Researcher: The target is the flagellar assembly factor FliW from Aneurinibacillus: MMRTLQTSLFGEITYSTEEIYVFEEGIPGFSNLKEFIFLKVEDSPFTVMHAVAEDTYFFLIDPFERYGKYEFSLNQSAREKLGAEKREDILCYAIVVLREPLMDSTANLSAPIIINRETRRGLQFILEQSPYSVRTPLFRVEKTAEQEAEKR

The starting binder is a nanobody, numbered sequentially along its chain: QVQLVESGGGLVQAGGSLRLSCAASGFTGTILSMRWYRQAPGKEREWVAAIYVFEDKTYYADSVKGRFTISRDNAKNTVYLQMNSLKPEDTAVYYCNVRVLFPPSGQYDYWGQGTQVTVSA

Which part of the target are we looking at?

Modeller: The site is mostly loops: S8 to F10, V41 to F46, L98 to E100, and F139. Strands contribute Y57 and F59, and helices R66 and L102. The starting nanobody has no reliable placement on the target. All structures and outcomes here are computer predictions, not measurements.

Researcher: What does R35→K, in the binder's CDR1, do to complex formation?

Modeller: Complex formation is predicted to be favoured. With arginine there is no dependable pose, whereas K35 makes a salt bridge with target D43. Both residues are positive, so the shorter reach or more compact tip of lysine probably matters. This becomes the working design.

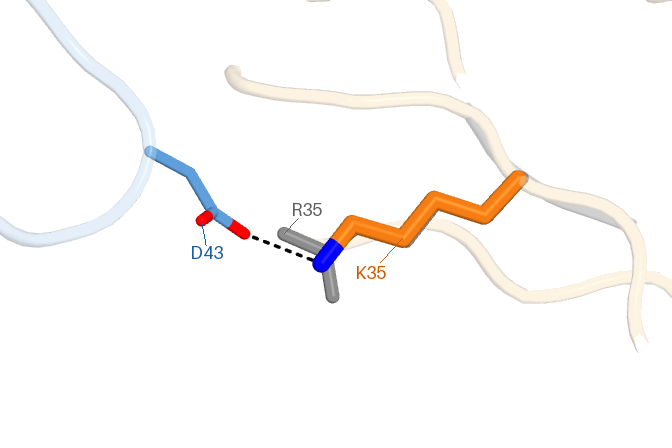
R35→K near target D43, with the old binder overlaid on the new pose; the old side chain is gray, the new one orange and target residues blue. Each close-up shows one of several predicted models, with close polar atoms joined by dashes; the description keeps to bonds found in a majority of the models.

Researcher: Is F54→V, in CDR2, a gain-of-binding variant?

Modeller: Yes, it is predicted to gain binding. Binder F54 rests against target P45, F46, L102 and F139. Valine gives up L102, keeps the rest and forms a backbone hydrogen bond to target R66, while binder E55 comes to lie against P45. A smaller hydrophobic side chain may let the loop settle closer. V54 joins the working design.

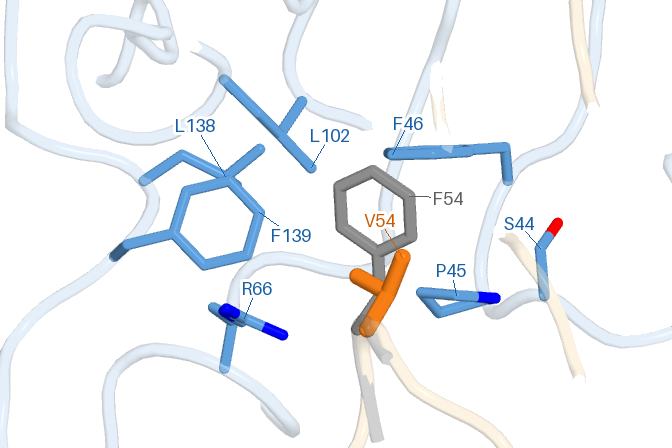
F54→V among target P45, F46, R66, L102 and F139.

Researcher: Does D56→T, also in CDR2, undermine what the working design does well?

Modeller: Yes, the prediction is that it undermines it badly. Binder D56 has no lasting contact with the target, yet with threonine the complex cannot be placed reliably. The contacts do not explain this. D56 stays.

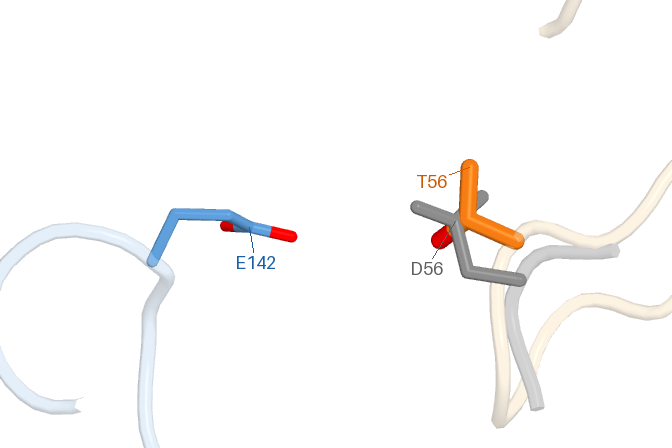
D56→T near target E142, overlaid on the earlier design's pose.

Researcher: Does K35→I in CDR1 weaken or strengthen the grip?

Modeller: It greatly weakens the modelled grip. Isoleucine has no charge to replace the lysine's salt bridge with target D43, and no trustworthy pose emerges. A hydrocarbon side chain is probably a poor partner for that carboxylate, so K35 remains.

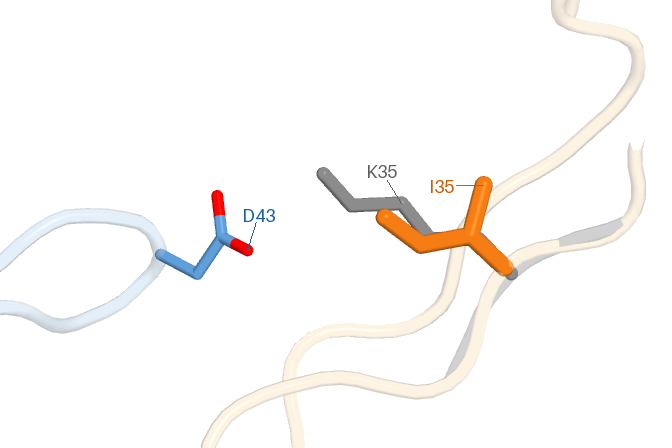
K35→I beside target D43, superposed on the earlier design's pose.

Researcher: How does R99→G, in the binder's CDR3, affect complex formation?

Modeller: Complex formation is predicted to be strongly disfavoured. Binder R99 lies against target D43, placing another positive group near the acid, although the contact is packing and not a defined salt bridge. Glycine removes the side chain and may loosen the base of the loop. The pose becomes uncertain, and R99 is kept.

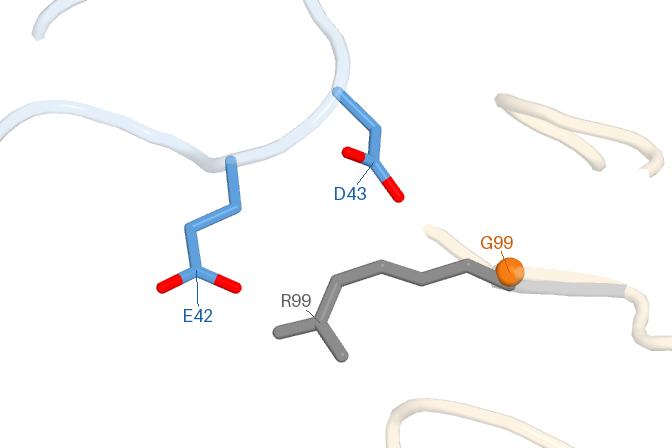
R99→G by target E42 and D43, shown in the earlier design's pose.

Researcher: Should L32→H in CDR1 count as a gain of binding?

Modeller: No, it is predicted to lose a great deal. Binder L32 sits against target D43 and S44, while the histidine variant finds no convincing placement. A rigid, polar ring may fit less well there than leucine does. The working design keeps L32.

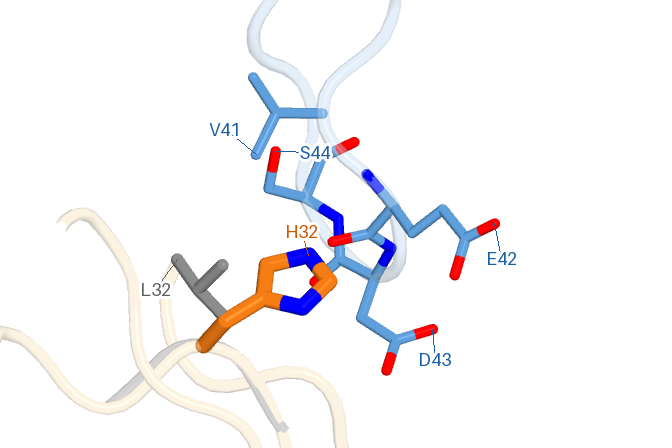
L32→H along target V41 to S44, overlaid on the earlier design's pose.

Researcher: Does L101→R in CDR3 build on the working design or undermine it?

Modeller: It severely undermines the predicted binding. Binder L101 nestles against target L9 and F59, both hydrophobic. Arginine would bring a charge into that nonpolar patch, which plausibly explains why the model no longer settles on a pose. L101 stays.

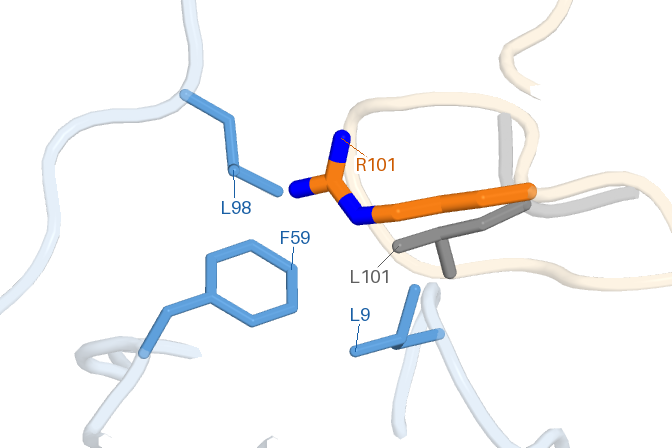
L101→R near target L9, F59 and L98, superposed on the earlier design's pose.

Researcher: Is the grip stronger or weaker with R99→N in CDR3?

Modeller: It is expected to be much weaker. Asparagine can form hydrogen bonds, but it is neutral and far shorter than the arginine that rests on target D43. No reliable pose results, which suggests that polarity alone is not enough. The binder retains R99.

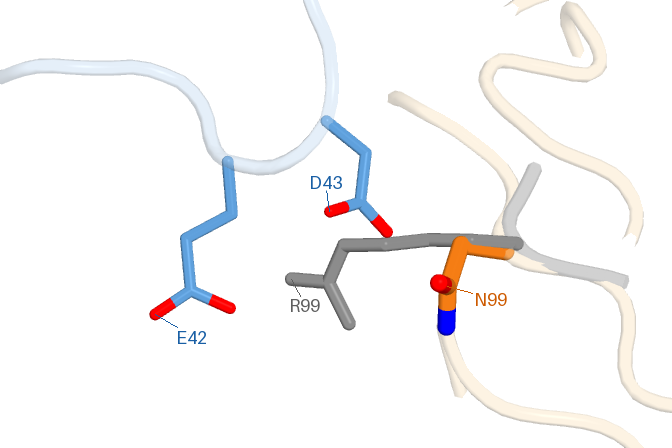
R99→N by target E42 and D43, shown in the earlier design's pose.

Researcher: What is the outlook for the complex with D56→R in CDR2?

Modeller: Its formation is heavily disfavoured in the prediction. Reversing the charge leaves the placement unresolved, as threonine does. Since binder D56 has no steady partner on the target, its role could be indirect, perhaps in shaping the CDR2 turn. It remains in the working design.

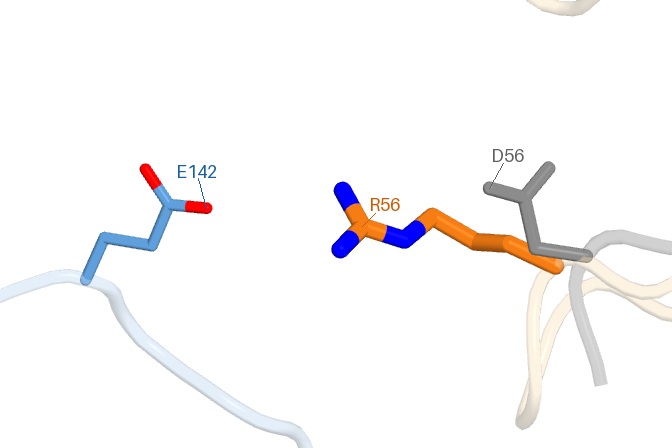
D56→R near target E142.

Researcher: Does K35→R gain binding, now that the binder carries V54?

Modeller: No, the predicted loss is large. Restoring the original arginine gives up both the lysine's salt bridge to target D43 and the well-defined pose. The charge is unchanged, so the position appears sensitive to the shape of the group carrying it. K35 is retained.

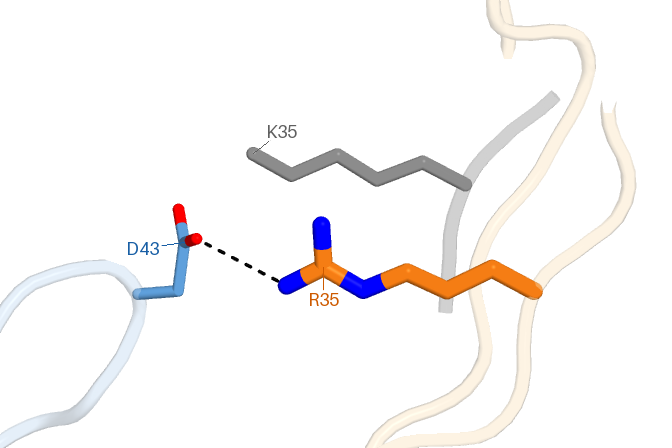
K35→R beside target D43.

Researcher: Does K35→T undercut the working design's hold on the target?

Modeller: Yes, its computed hold falls sharply. Threonine offers a hydroxyl, but it is short and uncharged and cannot reproduce the lysine's ion pair with target D43. The variant has no dependable placement, and lysine stays.

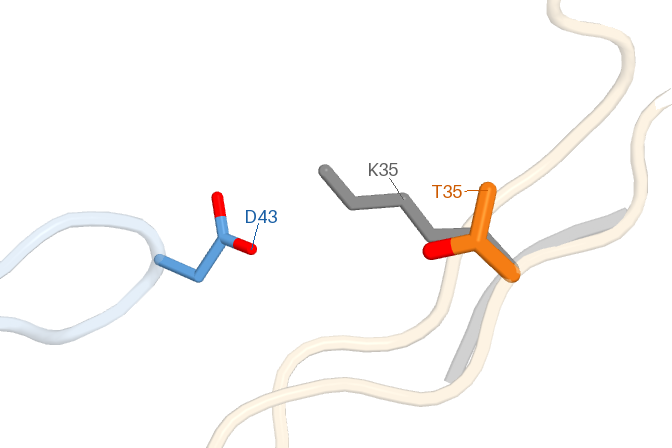
K35→T beside target D43, overlaid on the earlier design's pose.

Researcher: Does P103→L, in CDR3, loosen or tighten the grip?

Modeller: It tightens the predicted grip. Binder P103 lies against target F59, and leucine keeps that contact while also reaching target L98. The longer nonpolar side chain probably covers more of this hydrophobic surface, though freeing the backbone from proline could contribute too. L103 is carried into the working design.

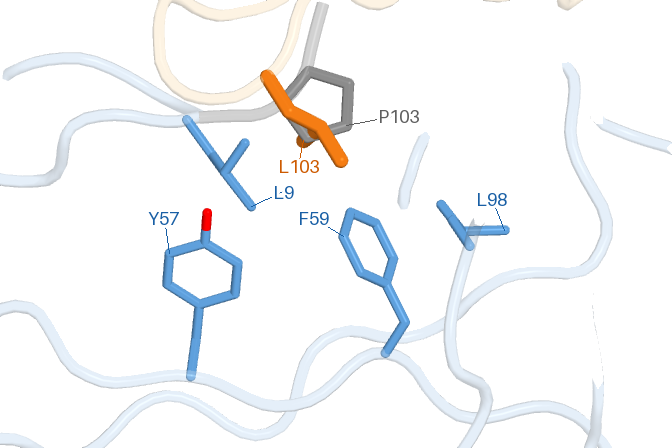
P103→L among target L9, Y57, F59 and L98.

Researcher: With L103 in place, what does R99→G do to complex formation?

Modeller: It is again predicted to be strongly disfavoured. The binder loses the arginine that leans on target D43, and its placement becomes doubtful. The leucine further along CDR3 apparently cannot compensate, so R99 stays.

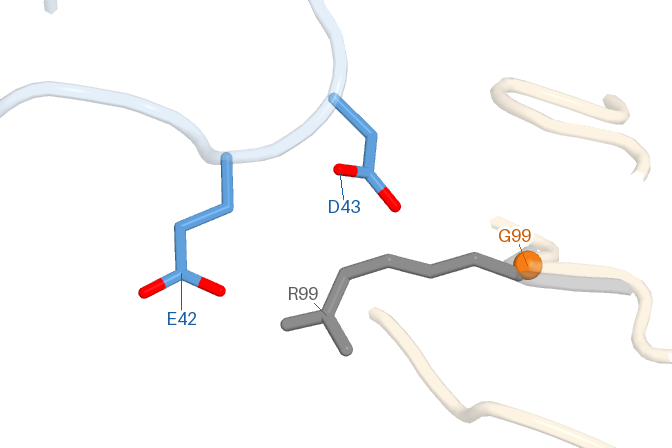
R99→G by target E42 and D43, superposed on the earlier design's pose.

Researcher: Is G106→V, in CDR3, a gain-of-binding substitution?

Modeller: No, modelled binding drops steeply. Binder G106 only brushes target S8 and L9, and valine leaves no credible pose. Its branched side chain might crowd that target loop, or CDR3 may need a backbone bend that glycine adopts easily. The contacts cannot distinguish these possibilities. G106 is kept.

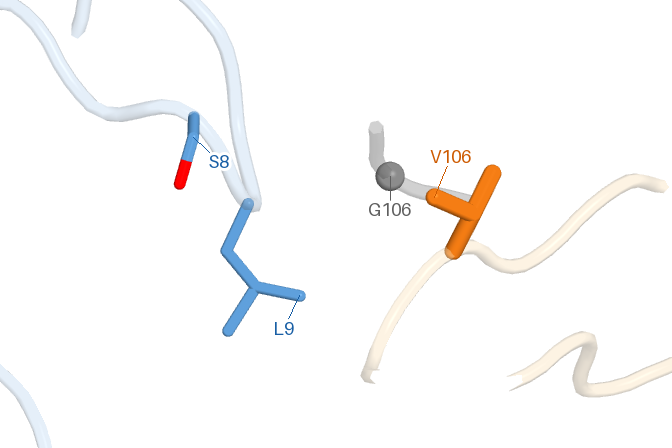
G106→V near target S8 and L9, shown in the earlier design's pose.

Researcher: Does R99→L in CDR3 erode what the working design achieves?

Modeller: Yes, it is expected to erode binding severely. Leucine offers bulk in place of the arginine against target D43, but the pose is again unreliable. Taken with glycine and asparagine, this suggests a need for arginine's length, its charge or both. R99 remains.

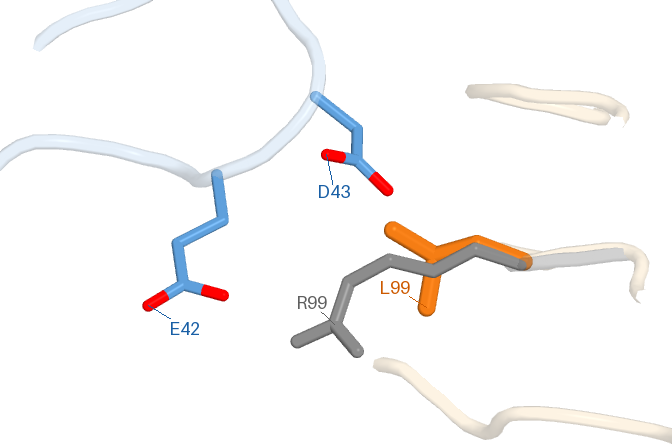
R99→L by target E42 and D43, overlaid on the earlier design's pose.

Researcher: Does K35→P in CDR1 strengthen or weaken the grip?

Modeller: It weakens it greatly in the prediction. Proline removes the salt bridge to target D43 and, lacking a backbone NH, could also disturb the binder's strand. No firm pose is found. Isoleucine, threonine and arginine also lose the pose, so the missing lysine may be explanation enough. K35 stays.

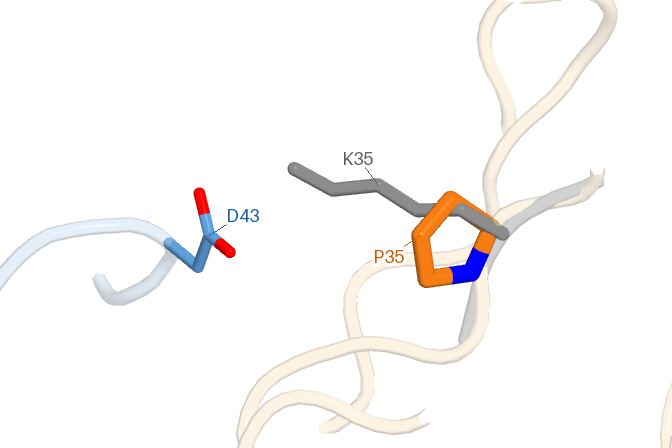
K35→P beside target D43, superposed on the earlier design's pose.

Researcher: How does the complex fare with T30→I, in CDR1?

Modeller: Its formation is predicted to be favoured. Binder T30 touches target L102, and isoleucine holds that contact while adding target L98. It keeps threonine's branched shape but trades the hydroxyl for more hydrocarbon, which should suit these leucines. I30 enters the working design.

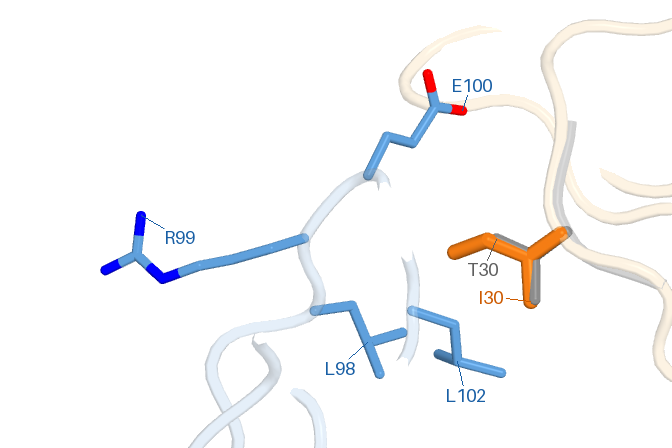
T30→I near target L98, R99, E100 and L102.

Researcher: Does L32→R in CDR1 gain binding?

Modeller: No, it brings a large predicted loss. In this working design, binder L32 only grazes target V41, E42, D43 and S44. Arginine might seem suited to those acids, yet it gives no reliable pose. Histidine behaves similarly, so leucine may help through its fit or by supporting the binder's loops, something these light contacts cannot establish. L32 is retained.

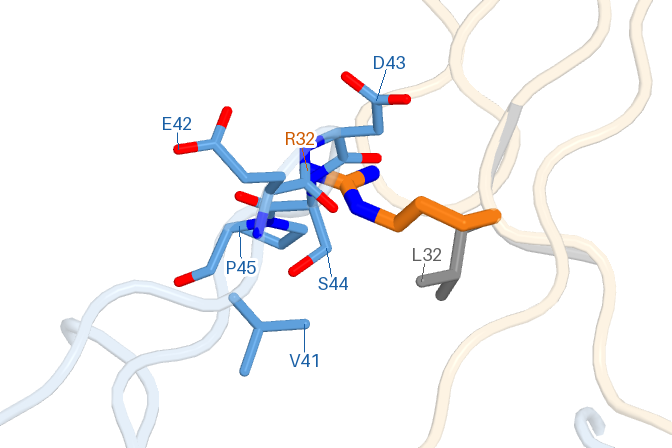
L32→R along target V41 to P45, shown in the earlier design's pose.

Researcher: Which design is best overall?

Modeller: It is the one combining R35→K, F54→V, P103→L and T30→I: QVQLVESGGGLVQAGGSLRLSCAASGFTGIILSMKWYRQAPGKEREWVAAIYVVEDKTYYADSVKGRFTISRDNAKNTVYLQMNSLKPEDTAVYYCNVRVLFLPSGQYDYWGQGTQVTVSA

Its predicted binding is far better than that of the start, although confidence in the interface is only moderate.

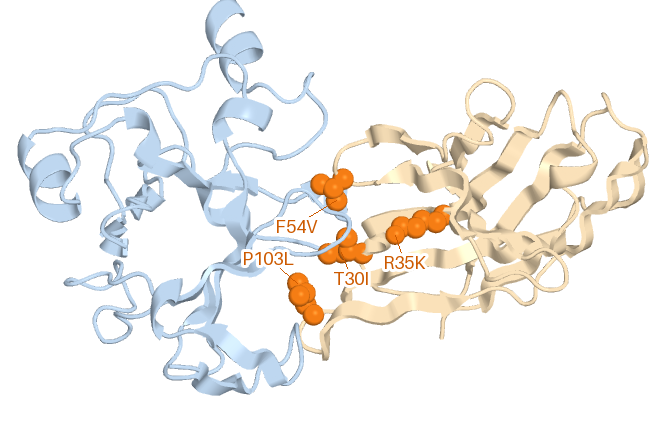
The whole final complex, with the target pale blue, the binder pale orange and side chains that differ from the start as orange spheres.

Researcher: What does this target want from a binder?

Modeller: The predictions favour a polar centre around target D43, with hydrophobic contacts nearby. Binder K35 makes the salt bridge to D43, S33 hydrogen-bonds to it, and Y52 and R99 rest against it. Lysine at 35 and arginine at 99 are preferred over every alternative tried.

The nonpolar surfaces favour aliphatic side chains. Binder I30 covers target L98 and L102. Binder L101 and L103 both meet target F59, the contact each retains in the final model. At binder position 54, the compact valine is preferred to phenylalanine against target P45, F46 and F139, with a backbone hydrogen bond to target R66 and with binder E55 alongside P45. At the edge, binder P104 makes a backbone hydrogen bond to target S8, and binder Q107 bonds to the backbone of target L9.

The predictions argue against neutral residues at binder positions 35 and 99, against treating arginine as interchangeable with lysine at 35, and against arginine in place of L101. They also favour keeping binder L32, D56 and G106, which touch the target lightly or not at all, yet tolerate none of the substitutions tried.